The target, a PAS fold-3 domain from Penicillium, poses a mixed chemical problem. Its strands expose oily side chains, while the neighbouring loops and helix carry both acids and bases. A binder has to cover the grease without stranding a charge or pressing like charges together.

Target sequence: MLLTGVAFLNQNDESIMVNRRFRELMTCCSARSFDCWSKPIHPEDYDRVATAYLETSRSKHDLRIEFRTRSQISLWRVLMLAPLDDIDLHRLSLSGGGFSALLQTLPKRRRLSRCKPKPPEKRKGS

Starting design, an 88-residue minibinder: MSSRRLRRLLTNFIERLGRFFPEDKEVRKISKVLIKIIKKAENKSPEEILKELMKEARKEAKKSSRPSVLSFIDAILAILSFFFQILN

In silico complex, binder last:
């Protein structure tokens, strides 16, 4: 079973295709927008992630951003956005481009509640 | 979808995904191996290309215990599986 959640997003931030793991990680039912699949983000991290997401969406650059979940344990996740050129496949159409969104759970770090994580490093940056 | 279009898309995905692991020499090595397979696949069908890449990615995952490498390969396999489903 694959551990990476994958979504292809259009220019309107709508998820046009997701794999099962992405749905599981985001606890997202059928919603297709950032507003829905961002709900599991920890309240203290939400504005930072939402701001970075919107900036990336407009500027079409890569984004790697870590955040905590709302859960009692506060698991760490990483979201990796990469822009896509136009794609016209059988069931996938990204007219004007879009993004691939990849989501992974990071290894649990000892004493995560103590401070913010360090800047991404290869050991942490999965 | 044509084989040429798929090879271009996959090369771009692998290169961009590799940028999320910039200080990992093994990720860079694996990326190059995967891209080399794509470049040599000029006469192969999209399904054959995806199967060869998945085979190599699984092979590399068995060799490594490094978390960053395993994360990179899992992401590669997720993308390849995604494209495989789209083409079928």
């Amino acid at each position: 079973m694959l551990l990476t959640g994958v979504a292809f997003l259009n220019q309107n931030d709508e998820s046009i295709m997701v794999n099962r793991r992405f749905r599981e990680l985001m606890t997202c039912c059928s919603a297709r927008s950032f507003d829905c699949w961002s709900k599991p983000i920890h309240p203290e991290d939400y504005d930072r992630v939402a701001t970075a997401y919107l900036e990336t969406s407009r500027s079409k650059h890569d984004l790697r951003i870590e955040f905590r979940t709302r859960s009692q344990i506060s698991l760490w996740r990483v979201l990796m956005l990469a822009p896509l050129d136009d794609i016209d496949l059988h069931r996938l159409s990204l007219s004007g481009g879009g993004f691939s969104a990849l989501l992974q759970t990071l290894p649990k770090r000892r004493r995560l509640s103590r401070c913010k994580p360090k800047p991404p490093e290869k050991r942490k940056g999965s | 979808m044509s084989s040429r279009r798929l090879r271009r898309l996959l090369t771009n995905f692998i290169e961009r995904l590799g940028r999320f692991f910039p200080e990992d020499k093994e990720v860079r090595k694996i990326s190059k191996v995967l891209i080399k397979i794509i470049k040599k696949a000029e006469n192969k069908s999209p399904e054959e290309i995806l199967k060869e890449l998945m085979k190599e990615a699984r092979k590399e995952a068995k060799k490594s215990s490094r978390p960053s490498v395993l994360s990179f390969i899992d992401a590669i396999l997720a993308i390849l599986s995604f494209f495989f489903q789209i083409l079928n």

The binder initially leans on two helices. Helix 1 runs past target D62, M80 and L84, while helix 4 lies across the target's N-terminus and the strands bearing V6, F8 and M17. Every effect described here comes from a computer's rating of a predicted interface, so neither structures nor outcomes are measured. Mutations are always in the binder, and each design builds on, and is compared with, the best design so far.

What do R5E and R8L do at the start of helix 1?

Result: Computed binding goes up, and both mutations stay. R5 hardly reached the target, whereas E5 forms a salt bridge with target R91. L8 gives up the bridge to target D85, but the binder shifts and its N12 hydrogen-bonds to that acid instead. Shedding positive charge near target R91 may help, though neither mutation is tested alone.

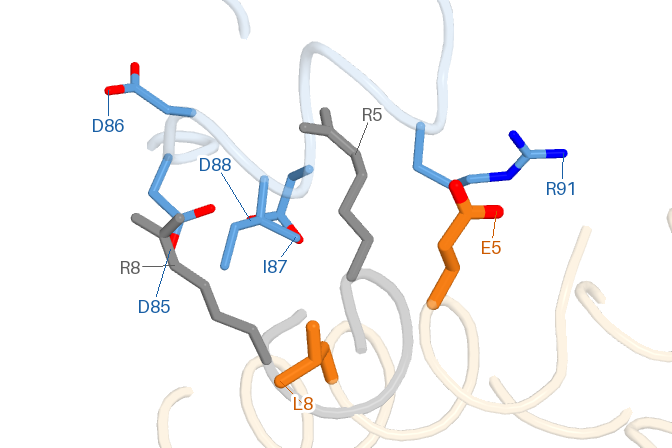
R5E and R8L near target D85 and R91, with old side chains gray, new ones orange and target residues blue. In every panel, a dashed line is a polar contact in that particular model; the text goes by what most predictions agree on, which may be fewer bonds.

How about F20Y in helix 1 with I79V in helix 4?

Result: Computed binding goes down sharply. Y20 gains a hydrogen bond to the backbone of target L81 but loses the phenylalanine's packing on target L63 and A82. The shorter V79 only grazes target L102, where isoleucine packed. The new bond apparently cannot pay for looser packing.

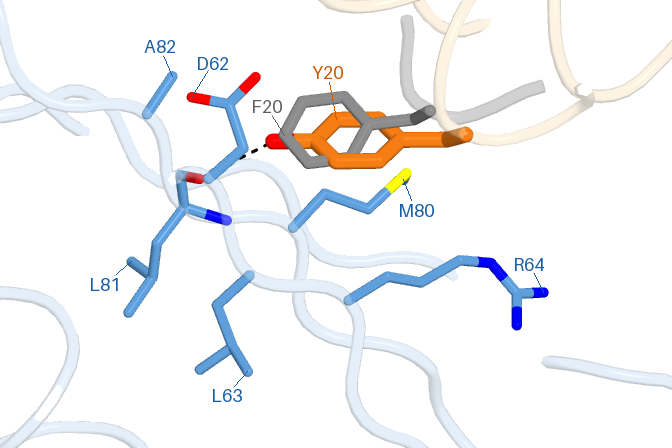
F20Y beside target L63, L81 and A82.

What happens with L9V and R16E in helix 1, plus A75P and L77F in helix 4?

Result: Predicted binding falls a long way, and the pose shifts. R16 paired with target D88, while E16 sits near another acid, target D62. V9 leaves target D88 and R91, and F77 loosens its hold on target L2. P75 loses a backbone hydrogen bond to target T4, as expected of a residue with no amide hydrogen. Any of these could contribute.

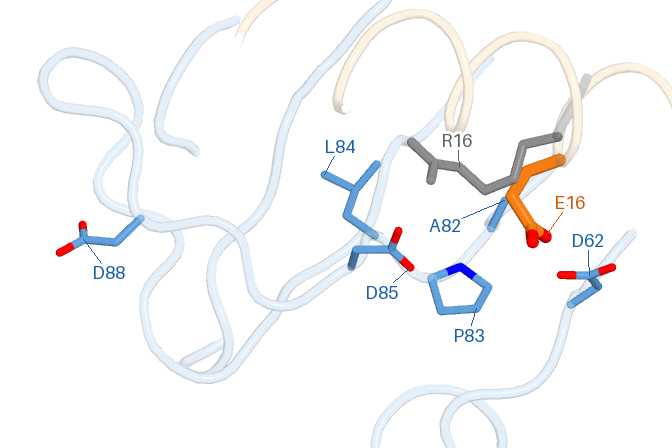
R16E with target D62, D85 and D88.

What if R16A joins S71I, A78V and F83T in helix 4?

Result: There is a large drop in computed binding. A16 cannot bridge to target D88, and I71 replaces serine's hydrogen bonds to target Q104 with packing. In the shifted pose V78 reaches target V6, M17 and N19, while T83 makes no lasting contact. Losing polar anchors on both helices plausibly outweighs the added grease.

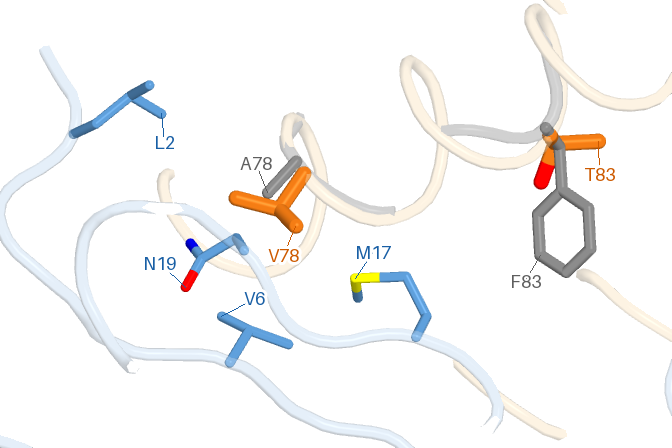
A78V and F83T near target V6, M17 and N19, with the old binder laid onto the new pose.

Next, what about R16K, the loop mutation E23L, and P67F and I79E in helix 4?

Result: Computed binding goes down. K16 preserves the bridge to target D88 and F67 finds target L106 and P107, but L23 forfeits a bridge to target R114. E79 still lies against target L102, and placing a charge beside leucine is probably costly.

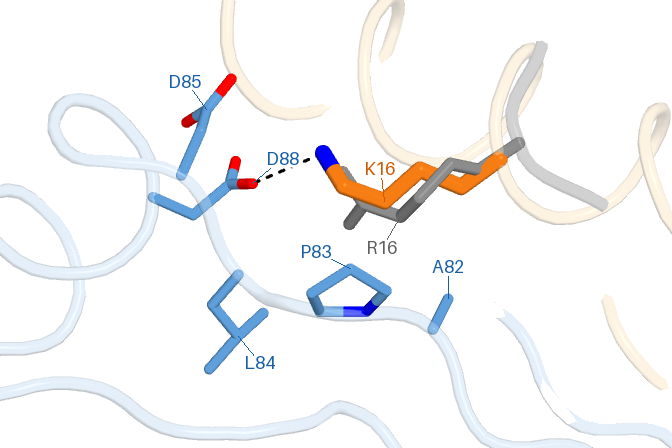
R16K near target A82 and D88.

How do N12K and F13L in helix 1 fare alongside F21M just beyond it and F84Y in helix 4?

Result: The design loses heavily in computed binding. K12 turns hydrogen bonds to target D85 and D88 into salt bridges, yet L13 gives up the ring's packing on target F8, L84 and D88, and M21 lets go of target M80. Position 84 stays clear of the target. The lost aromatic contacts are the likelier cause.

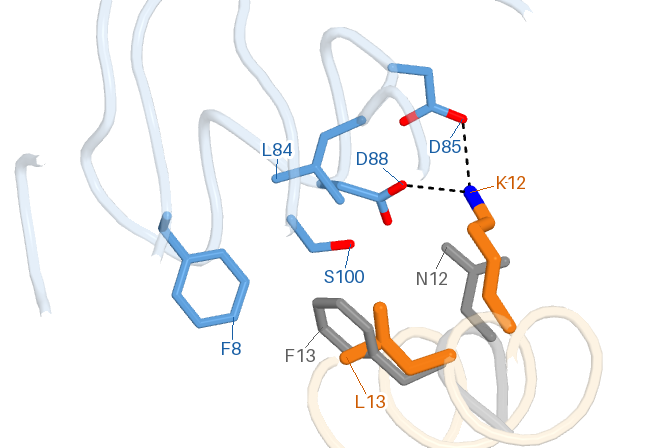
F13L and N12K near target F8, L84, D85 and D88.

What comes of F13W in helix 1 and F82M in helix 4?

Result: Predicted binding goes up, and the pair is carried forward. W13 retains the phenylalanine's contacts, extends to target S100 and hydrogen-bonds to target D88. Tryptophan's broad ring and NH suit a spot where grease meets an acid. Flexible M82 keeps target F8, M17, V18 and N19 and adds V6. Either or both could explain the gain.

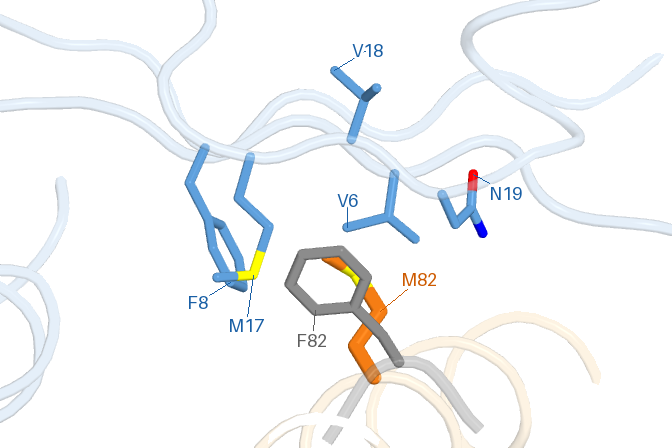
F82M against target V6, F8, M17, V18 and N19.

What does R16E do when paired with I79H?

Result: Computed binding goes down steeply. R16 now bridges target D85 and D88, and glutamate swaps both for a like charge near target D62. Binder W13 also loses its hold on target F8 and its hydrogen bond. H79 adds packing and a bond to target S100, so the charge reversal is the stronger suspect.

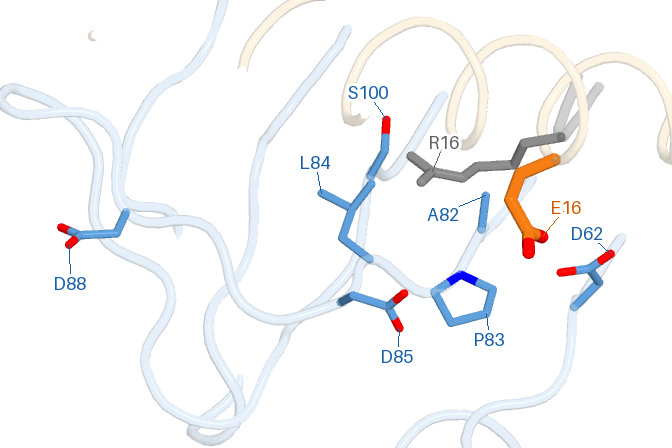
R16E near target D62, D85 and D88.

And L8Q with L9K, neighbours in helix 1?

Result: This pair lowers computed binding. Q8 loses a faint touch on target I87, while K9 keeps I87 but drops target D88. Binder N12 and W13 lose their hydrogen bonds too, suggesting that leucine at 9 helps seat this stretch.

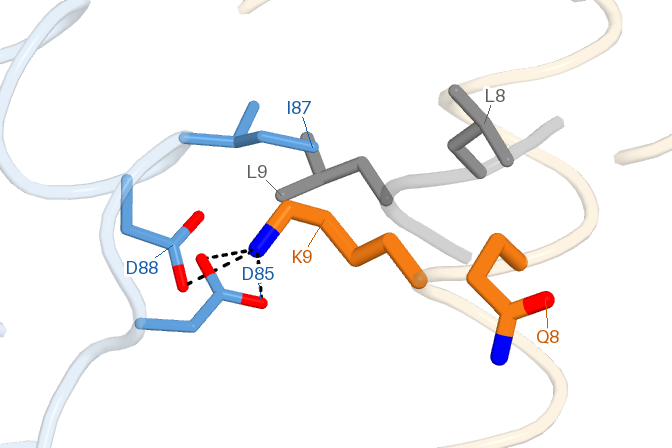
L9K and L8Q beside target I87 and D88.

What about L9R in helix 1 together with D74E in helix 4?

Result: Modelled binding goes down by a wide margin. R9 bridges to target D88 but also approaches the like charge of target R91. D74 hydrogen-bonded to target T4 and to the backbone of L3 and T4, whereas E74 keeps only a backbone bond to T4. One extra carbon seems to spoil that fit.

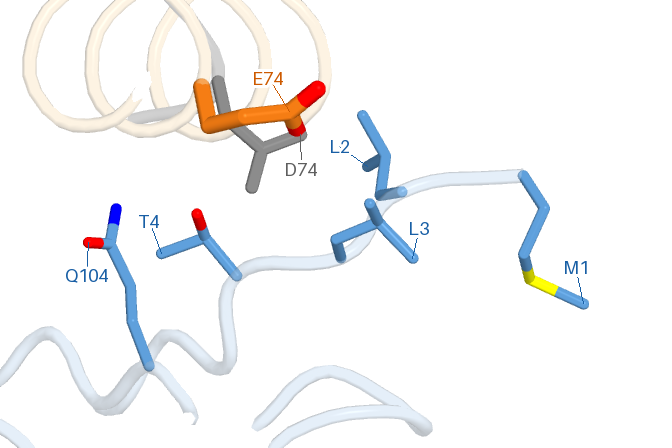
D74E beside target L2, L3 and T4.

How does the binder respond to W13V and S71E?

Result: Computed binding drops substantially. Little V13 only brushes target F8, abandoning the tryptophan's packing and hydrogen bond. E71 loses the bonds to target Q104, and binder R16 trades target D88 for D62. Both helices give up an anchor, so the blame may be shared.

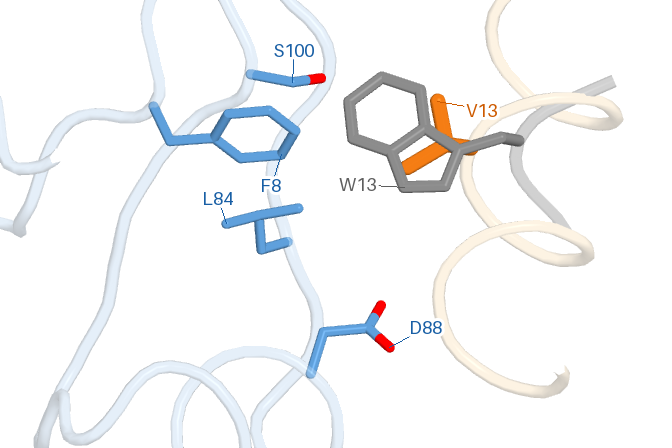
W13V with target F8, L84, D88 and S100.

What follows from F20V and M82Y?

Result: Predicted binding is far lower, and no reliable pose emerges. F20 had covered target D62, R64 and M80, and M82 the patch around target F8. Valine may be too small and tyrosine too bulky or polar, but there are no trustworthy contacts to check this against.

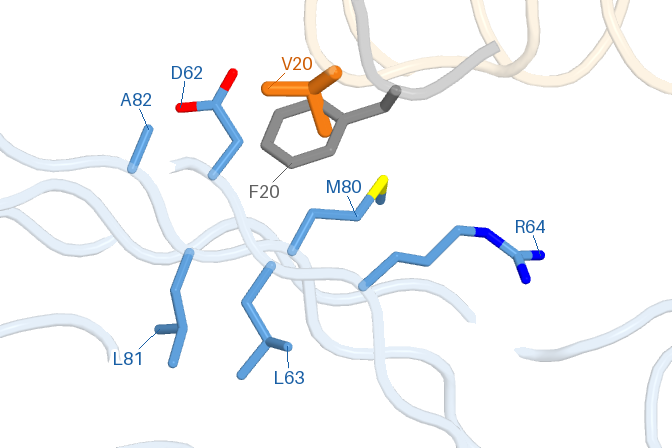
F20V with target D62, R64 and M80.

What is the effect of L8E in helix 1 with P67F in helix 4?

Result: Computed binding is essentially unchanged, and neither mutation is kept. E8 skims target I87 as leucine did, and F67 merely brushes target R110. Both positions appear peripheral.

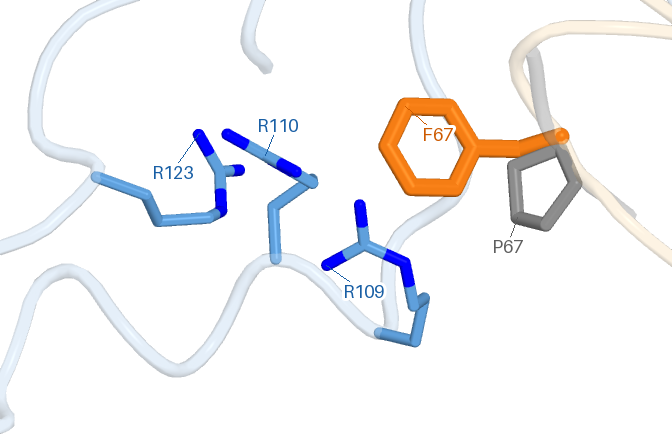
P67F near target R110.

What do K29E in helix 2 and S71R, S81E and Q85E in helix 4 bring?

Result: Computed binding goes up, and all four mutations are adopted. R71 preserves the hydrogen bonds to target Q104 and lays its long chain on Q104 and L106, despite the nearby positive charge of target R64. E81 picks up target L2, E85 grazes target M17, and E29 stays out of contact. The extra packing is a plausible reason, though no mutation is isolated.

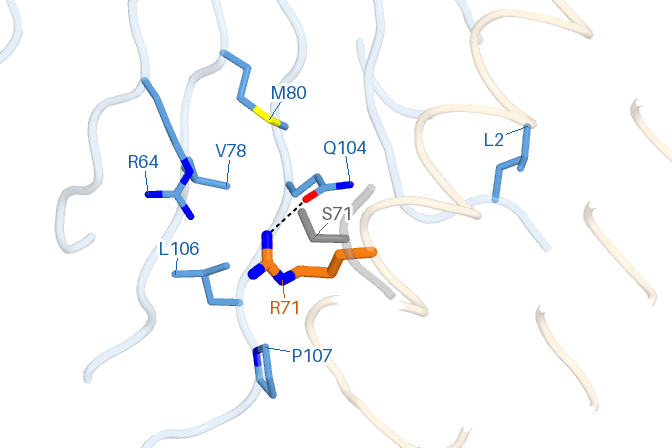
S71R among target R64, Q104 and L106.

What about F21Y in the loop with L80A in helix 4?

Result: Predicted binding holds about level, so the best design so far stands. Y21 exchanges packing on target M80 for a hydrogen bond to target Q104, while binder R71 loses one to that residue, perhaps an even trade. Binder position 80 has no steady contact either way.

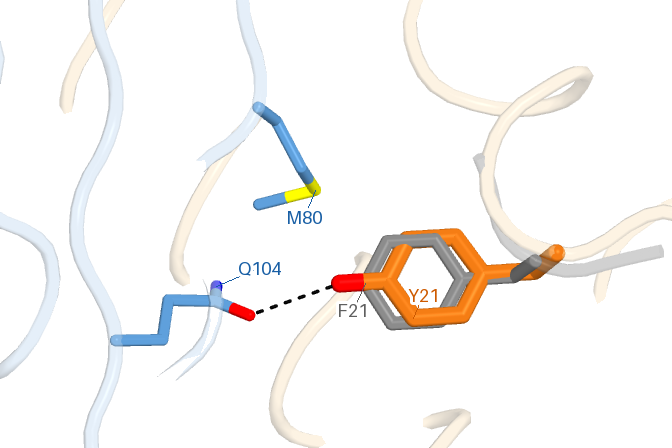
F21Y near target M80 and Q104.

How do F20N and I79E play out?

Result: Computed binding goes down. N20 makes a backbone hydrogen bond to target R64 but no longer covers target D62 and A82. E79 bonds to target S100 and loses target V6, while binder W13 comes off target F8. New polar bonds again seem poor compensation for hydrophobic packing.

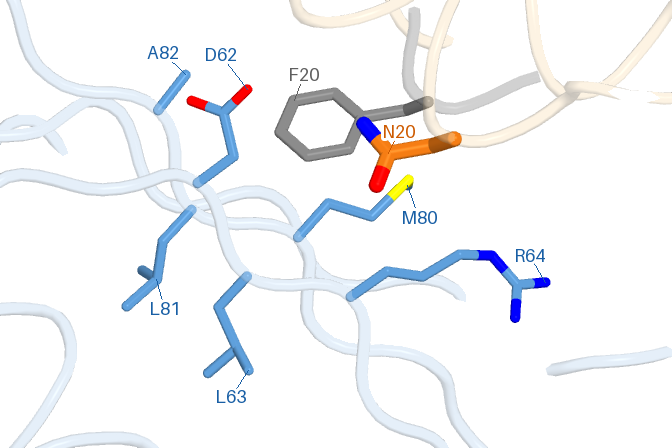
F20N beside target D62, R64, M80 and A82.

The best design overall carries R5E, R8L, F13W, K29E, S71R, S81E, F82M and Q85E. Its computed binding is far above the start's, and its interface is confidently predicted.

Final sequence: MSSRELRLLLTNWIERLGRFFPEDKEVREISKVLIKIIKKAENKSPEEILKELMKEARKEAKKSSRPSVLRFIDAILAILEMFFEILN

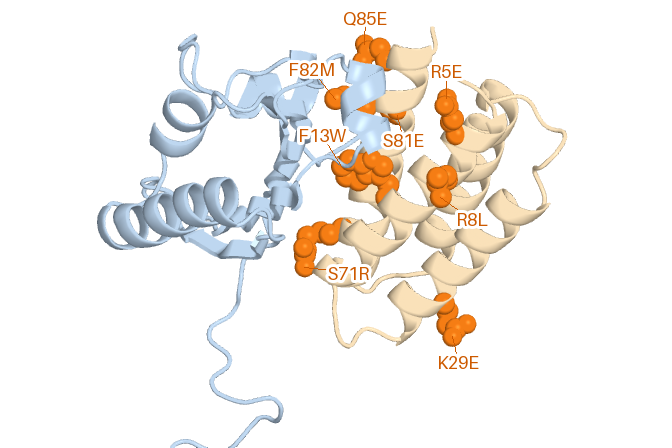
The final complex, with the target pale blue, the binder pale orange and side chains that differ from the start as orange spheres.

So what does this target want? Mutations always came in groups, so individual preferences are inferences. On helix 1, the predictions favor leucine at 9 against target I87, tryptophan at 13 between target F8 and D88, arginine at 16 facing target D85 and D88, and phenylalanine at 20 over target R64 and M80.

On helix 4, they favor a residue at 71 that hydrogen-bonds to target Q104, such as arginine, and a short aspartate at 74 for the target's N-terminal backbone. Hydrophobic side chains, isoleucine at 79 and methionine at 82, suit the patch around target V6 and F8.

The predictions argue against an acid at 16, a base at 9, smaller residues at 13 or 20, proline at 75 and polar groups at 79. A new hydrogen bond or salt bridge is seldom predicted to be worth the packing given up for it.